# Interface mutations in a nanobody against a bacterial HD/PDEase domain

The target is a bacterial HD/PDEase domain-containing protein.

Target sequence: MRNYGTNALTQALIQDMQRVFGDDRRRIDHALAVLEYANRIHAVEGGDADVVQAAAVLHDIGIQEAERKYGSSAGRYQEIEGPPIAEPILRARGLDEQRVAHVCRIIANHHSARGIDTPEFRILWDADALVNLGEVFQDGTGGDRTATINRIFKTETGRAIALSLYVGA

Starting nanobody, numbered sequentially rather than by an antibody scheme: EVQLVESGGGLVQPGGSLTLSCAASGSSGIVESMAWYRQAPGKKRELVAGINFGGKARYMDSVKGRFTISRDNAKNSVYLQMNSLRAEDTAVYYCAAGLRRLMFWTEYWGQGTLVTVSS

Modelled complex:
Amino acid sequence: MRNYGTNALTQALIQDMQRVFGDDRRRIDHALAVLEYANRIHAVEGGDADVVQAAAVLHDIGIQEAERKYGSSAGRYQEIEGPPIAEPILRARGLDEQRVAHVCRIIANHHSARGIDTPEFRILWDADALVNLGEVFQDGTGGDRTATINRIFKTETGRAIALSLYVGA
Amino acid sequence: EVQLVESGGGLVQPGGSLTLSCAASGSSGIVESMAWYRQAPGKKRELVAGINFGGKARYMDSVKGRFTISRDNAKNSVYLQMNSLRAEDTAVYYCAAGLRRLMFWTEYWGQGTLVTVSS
Repeated sequence: MRNYGTNALTQALIQDMQRVFGDDRRRIDHALAVLEYANRIHAVEGGDADVVQAAAVLHDIGIQEAERKYGSSAGRYQEIEGPPIAEPILRARGLDEQRVAHVCRIIANHHSARGIDTPEFRILWDADALVNLGEVFQDGTGGDRTATINRIFKTETGRAIALSLYVGA
Repeated sequence: EVQLVESGGGLVQPGGSLTLSCAASGSSGIVESMAWYRQAPGKKRELVAGINFGGKARYMDSVKGRFTISRDNAKNSVYLQMNSLRAEDTAVYYCAAGLRRLMFWTEYWGQGTLVTVSS
């Protein structure tokens, strides 16, 4: 069993996320990959570890409801549907009100980056970007990888990891 | 530029069948979801059926058992098999696709294809 570098709270949230996604292994694997990078970035950048880990685990929690309601998981639908699903999960696991509000705010903005610029949001954003970059660069049709990485990443640590993985150190 | 092109609409008698198809072209990302909507004159556009990347399909209650959505990920194409058609199925049918590139998710719509169910 992989530990994912996490405490008891985050392990419980992972189980909750797995329950919501059910047999959607692709979404579960994505969330876990994001969590792994988020922990690496957090170790250097700081910030509230509980917020970072909860946001990483739950950031895509609205996808299935968006697909059910709209036939689409477009970013705005995920941002609408994610927080109502995440909030009761977080409260049931004993996260205090400020942390619940912060995680939900990250989820509500994780595809647009509007209206939030906390260290924890920046870490989540970069972790998600790191997981998704492989898909873009595997296309073989992308432009300048360095330019893309510099444009998208919001932390020095996230940017450095991306450059090392996809441009060469 | 992403374009969605629908085909397969037309005039059919009650109880008949039609197959709608839609292809997404010009995509440089992942087509995460595809769906069919419809809009009858004077009514709100409504979701008929949706299908995600893994092929899990969902349907509005009134078409369940009569309509089947499927997709071909290699062609970025979605199909709607419509059986046992009724007059209330008359509408313009729109293809929609949700595309993801990195963290950016965009919804695209086709121009629509008319389905008329009439005696």

All structures and outcomes are computed rather than measured, so each statement about binding is a prediction from a modelled interface.

## The CDR3 tip and CDR2

The first mutant, Leu102Val in CDR3, ranks level with the starting design, which remains the reference (the best design so far). Valine keeps the backbone hydrogen bond to target Asn132 and still rests against target Leu133 and Ile152, but gives up leucine's packing with Asn132 and Val136 in the same target helix. This largely hydrophobic patch apparently accepts the shorter side chain.

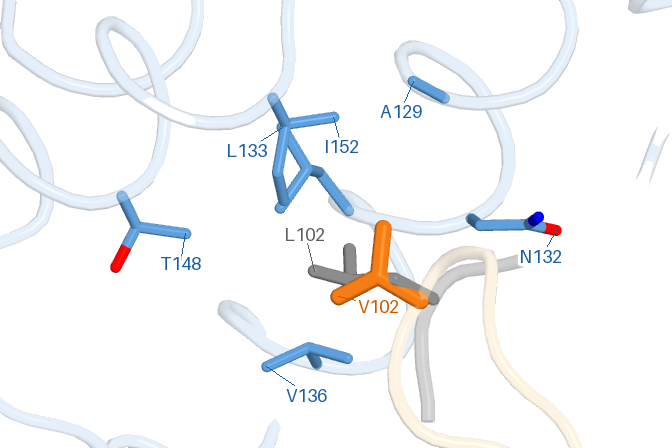
Leu102Val beside target Asn132, Leu133, Val136 and Ile152, with the old side chain in gray, the new one in orange and target residues in blue. Throughout, dashed lines are the polar contacts of just the one model drawn; the text follows the consensus of the predictions, so the two can differ.

Phe53Arg/Leu102Val is predicted to stabilize the complex and becomes the reference. In CDR2, Phe53 lies against target Arg26, whereas arginine only grazes target Arg26 and Asp139. Elsewhere, binder Ile30 gains contact with target Val136, and binder Ser33 a hydrogen bond to target Ser72, while binder Glu32 loses its salt bridge to target Arg27. Since Leu102Val alone is neutral, the gain probably comes from Arg53, by itself or together with the valine.

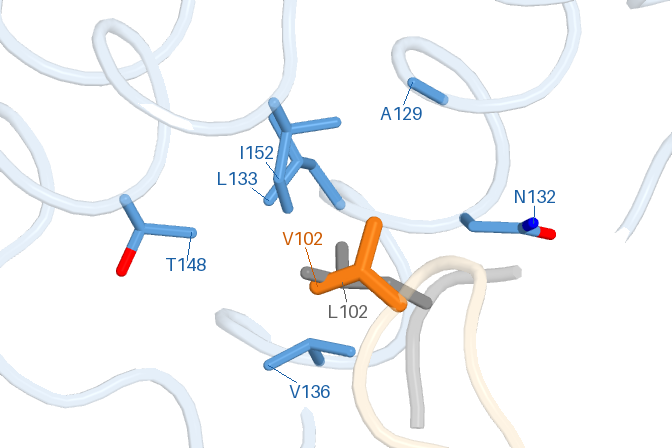
Leu102Val within the double mutant, near target Ala129, Leu133, Val136 and Ile152.

With Arg58Asn in CDR2, the modelled interface improves, and the mutation joins the previous two in the reference. Arginine forms a salt bridge with target Glu67 and leans on target Arg68, while asparagine scarcely reaches either. Removing a positive charge beside target Arg68 may outweigh the lost bridge, although the contacts do not establish this.

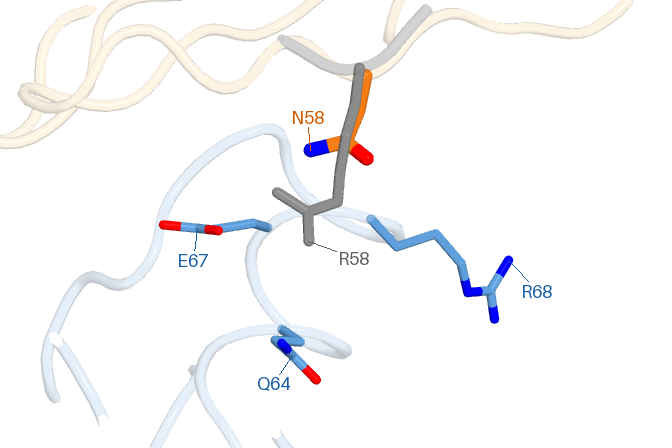
Arg58Asn facing target Gln64, Glu67 and Arg68.

## The target segment from Ser72 to Tyr77

Glu107Gln in CDR3 is predicted to diminish binding. Glutamate makes a salt bridge with target Arg76, hydrogen-bonds to target Tyr77 and touches target Ala74. Glutamine replaces all of this with a hydrogen bond to target Ser72. As the side chains are similar in size, the negative charge is probably what matters.

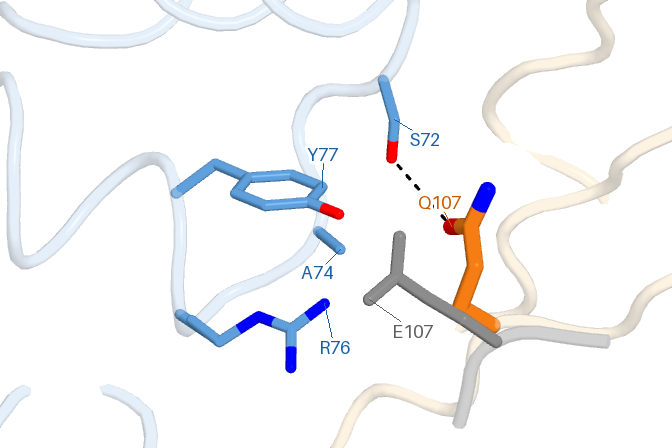
Glu107Gln with target Ser72, Ala74, Arg76 and Tyr77.

Gly98Asp, also in CDR3, leaves the ranking essentially unchanged and is not retained. Glycine has no consistent partner, whereas aspartate hydrogen-bonds to target Ser72 and to the backbone of target Ser73 and Ala74. However, binder Ser33 loses its own bond to target Ser72, and binder Glu107 its packing with target Tyr77, so gains and losses may cancel.

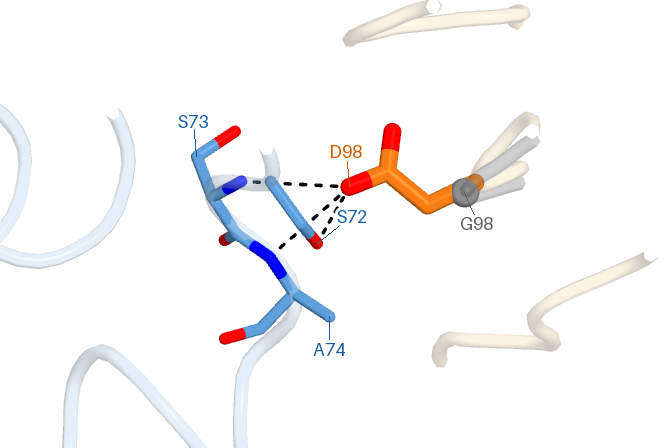
Gly98Asp next to target Ser72, Ser73 and Ala74.

## The surfaces around target Arg26, Asp128 and Glu135

The CDR2 mutant Arg53Ile/Asn58Ser ranks lower than the reference. In the current reference model, Arg53 forms a salt bridge with target Glu135, despite lying near the like charge of target Arg26. Isoleucine loses the bridge, position 58 remains marginal as serine, and binder Ile30 parts from target Val136. The lost charge pair is a plausible cause, but neither mutation is tested alone.

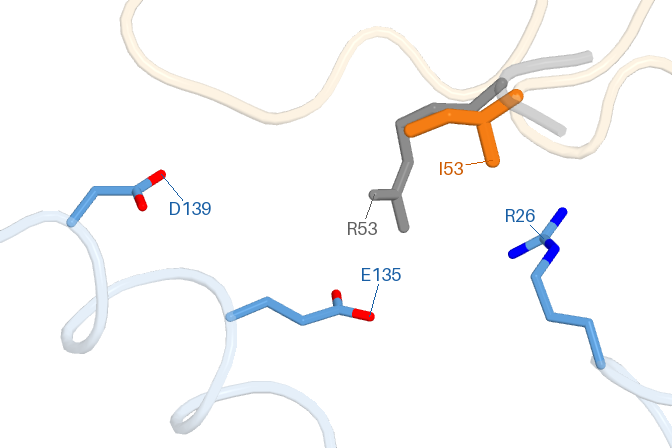
Arg53Ile among target Arg26, Glu135 and Asp139.

Met103Lys in CDR3 makes no appreciable difference to predicted binding, so methionine stays. Both residues contact target Trp125 and Ala129 and bond through their backbone to target His111. Lysine adds a salt bridge to target Asp128 and a hydrogen bond to the backbone of target His110. These may only repay the cost of stripping water from its charged end.

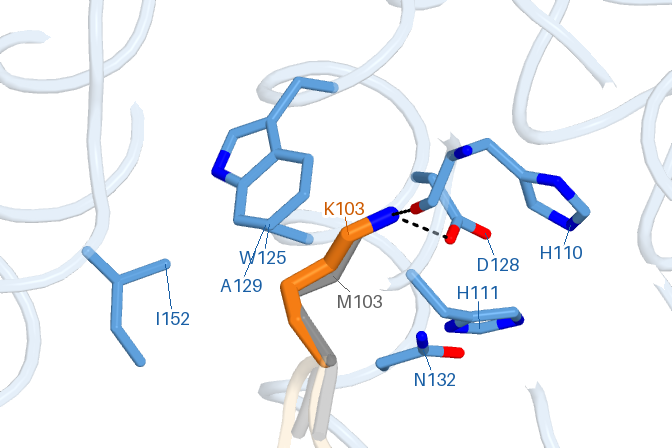
Met103Lys surrounded by target His110, His111, Trp125 and Asp128.

The modelled interface also holds steady with Gly54Asn in CDR2, which is not carried forward. Glycine only brushes target Arg26, while asparagine lies against it and forms a hydrogen bond. A bond to a flexible arginine may be worth little when water can serve equally well.

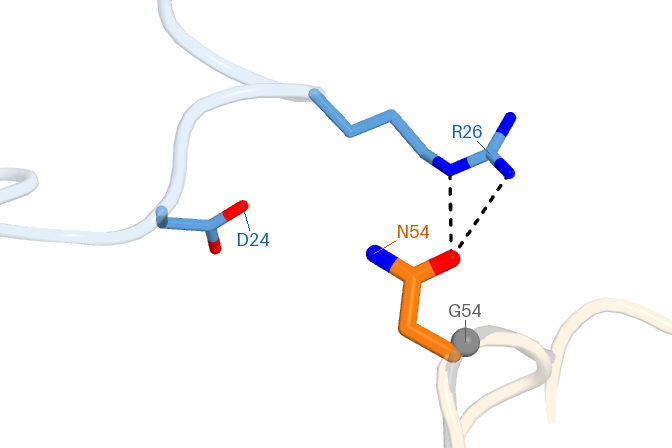
Gly54Asn near target Asp24 and Arg26.

Ile30Asn in CDR1 is predicted to destabilize the complex. Isoleucine sits against target Glu135 and Val136, whereas asparagine offers only a hydrogen bond to that glutamate. Nonpolar coverage of this helix appears more valuable than the polar link that replaces it.

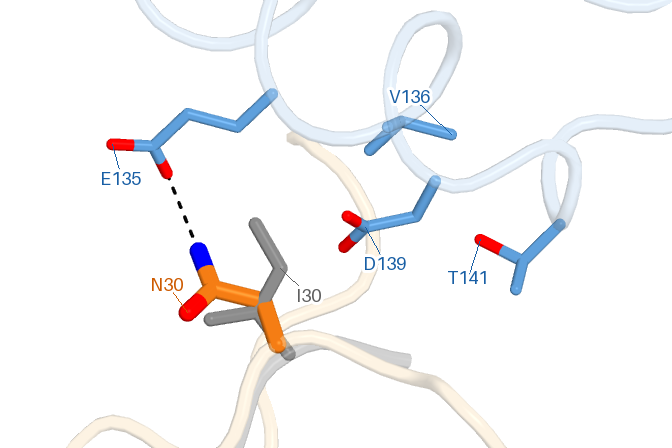
Ile30Asn beside target Glu135, Val136, Asp139 and Thr141.

## The Glu67 helix of the target and the adjoining loop

Ser33Thr/Met103Lys ranks alongside the reference and does not replace it. In CDR1, threonine touches target Glu67 and Ser72 but lacks serine's hydrogen bond to the latter. Lys103 repeats its earlier contacts, and binder Glu107 shifts its hydrogen bond from target Tyr77 to target Ser72. Given that Met103Lys alone is neutral, threonine seems to be tolerated as well.

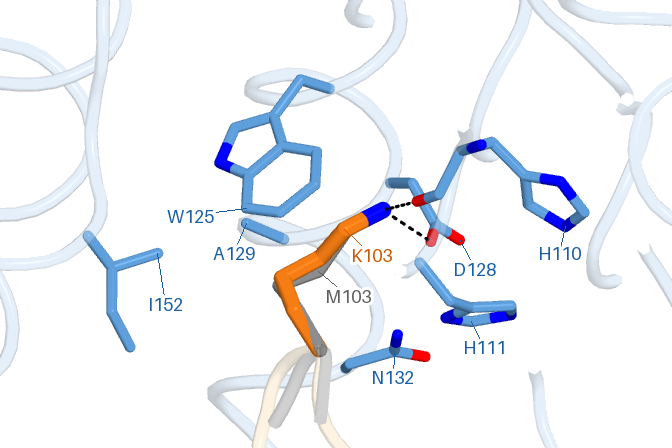
Met103Lys within the double mutant, with target His110, His111, Trp125 and Asp128.

The modelled interface deteriorates sharply with Asn52His in CDR2. Both asparagine and histidine touch target Glu67 and hydrogen-bond to it, so the contacts do not explain the loss. The larger ring may fit poorly in a space suited to a small amide.

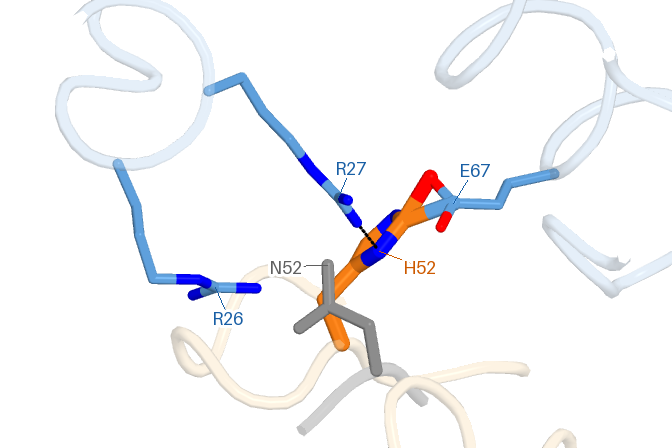
Asn52His near target Arg26, Arg27 and Glu67.

Glu107Met ranks lower than the reference. Methionine reaches target Ser72 and Ala74 but forfeits the salt bridge to target Arg76 and the hydrogen bond to target Tyr77. Binder Glu32 also loses its bridge to target Arg26. With both a polar and a hydrophobic uncharged replacement disfavored, the case for an acid at this CDR3 position strengthens.

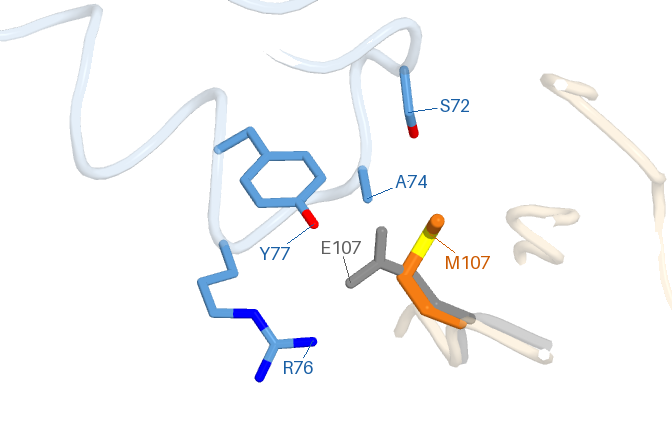
Glu107Met with target Ser72, Ala74, Arg76 and Tyr77.

Gly29Arg/Trp105Gln is predicted to diminish binding greatly. In CDR3, Trp105 spreads across target loop residues Ser73, Ala74, Gly75 and His111. Glutamine keeps only the alanine contact and a hydrogen bond to the serine, and binder Ser33 disengages from target Ser72. Position 29 in CDR1 goes from slight contact with target Thr141 to none that persists. Loss of the broad indole ring is the likelier cause, though the mutations are not separated.

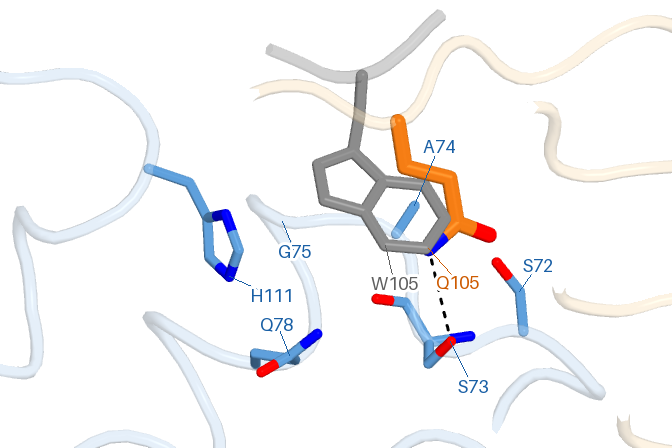
Trp105Gln against target Ser73, Ala74, Gly75 and His111.

## The Asn132 helix of the target and the flanking contacts

Asn58Arg/Val102Leu, which restores two starting residues, ranks far below the reference. Arg58 regains its contacts with target Glu67 and Arg68, including the salt bridge. In the reference, Val102 nestles among target Ala129, Leu133, Val136 and Ile152. Leucine loses the alanine and isoleucine contacts and the backbone hydrogen bond to target Asn132, while binder Ile30 leaves target Val136. The decline agrees with the earlier benefit of Arg58Asn. Leucine may add to it here, despite matching valine in the starting design.

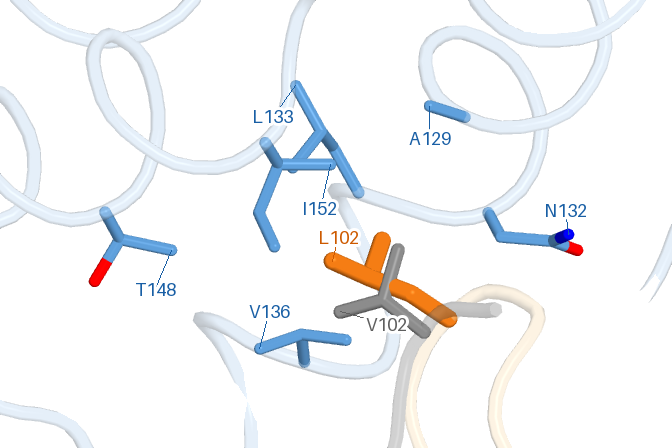
Val102Leu among target Ala129, Asn132, Leu133, Val136 and Ile152.

A less stable complex is predicted for Arg100Tyr in CDR3. Tyrosine hydrogen-bonds to target Asn132 and lies along target Val136, but abandons arginine's salt bridge to target Glu135. Nearby, binder Val102 loses its backbone bond to target Asn132 and its contact with target Ala129. The ring thus seems to cost a charge pair and to unsettle a neighbor.

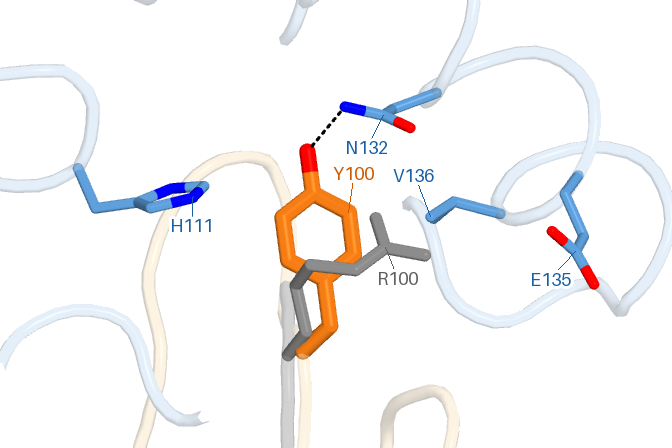
Arg100Tyr beside target Asn132, Glu135 and Val136.

Glu32Trp/Phe104Gln is predicted to destabilize the complex severely. In CDR1, tryptophan escapes the like charge of target Glu135 and hydrogen-bonds to target Ser73, but reduces the salt bridge with target Arg26 to simple contact. In CDR3, Phe104 rests on target Trp125, whereas glutamine finds no lasting partner, and binder Met103 loses its backbone bond to target His111. Either mutation, or both, could be responsible.

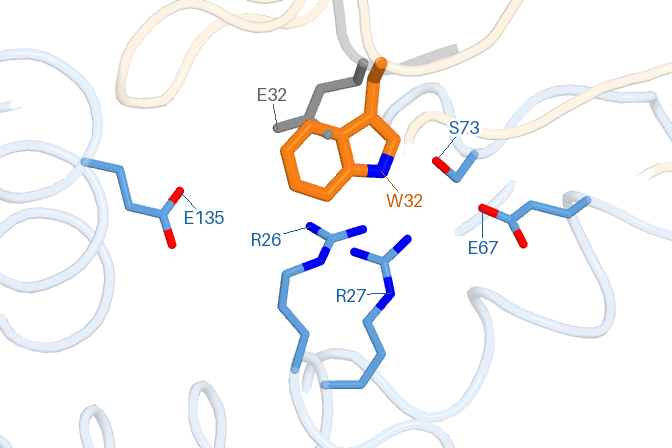
Glu32Trp with target Arg26, Ser73 and Glu135.

## What the target asks of a binder

The best design is Phe53Arg/Arg58Asn/Leu102Val, which ranks far higher than the starting nanobody and has a confidently predicted interface.

Final sequence: EVQLVESGGGLVQPGGSLTLSCAASGSSGIVESMAWYRQAPGKKRELVAGINRGGKANYMDSVKGRFTISRDNAKNSVYLQMNSLRAEDTAVYYCAAGLRRVMFWTEYWGQGTLVTVSS

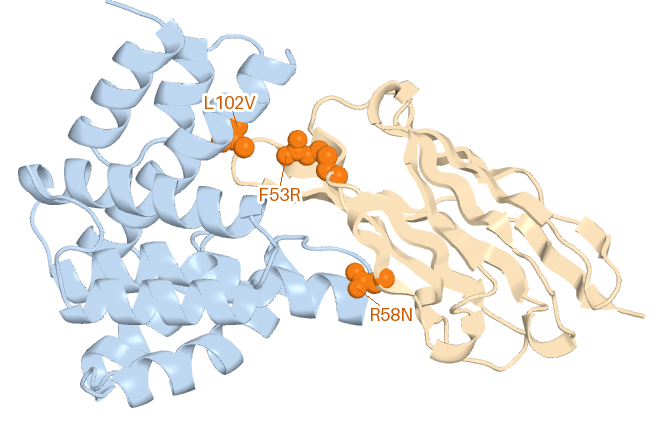
The final complex, with the target in pale blue, the binder in pale orange and the side chains of Phe53Arg/Arg58Asn/Leu102Val as orange spheres.

The predictions favor a nonpolar core supplied mainly by CDR3. It comprises a compact Val102 against target Leu133 and Ile152, a long side chain at 103 beside target Trp125, and the aromatic Phe104 and Trp105, although evidence for these two comes only from double mutants. In CDR1, a hydrophobic Ile30 extends the core over target Val136.

Around this core, the models favor complementary charges: an acid at binder position 107 for target Arg76, and arginine at 100, and probably at 53, for target Glu135. Binder Glu32 may serve target Arg26 likewise. Near target Glu67 and Arg68, asparagine is preferred to histidine at binder position 52 and to arginine at 58.

The predictions argue against removing the favored charge pairs, enlarging position 52, or making Ile30 or the aromatic residues polar. Extra polar bonds from positions 54, 98 and 103 bring no expected gain, so a new contact is best judged together with whatever it displaces.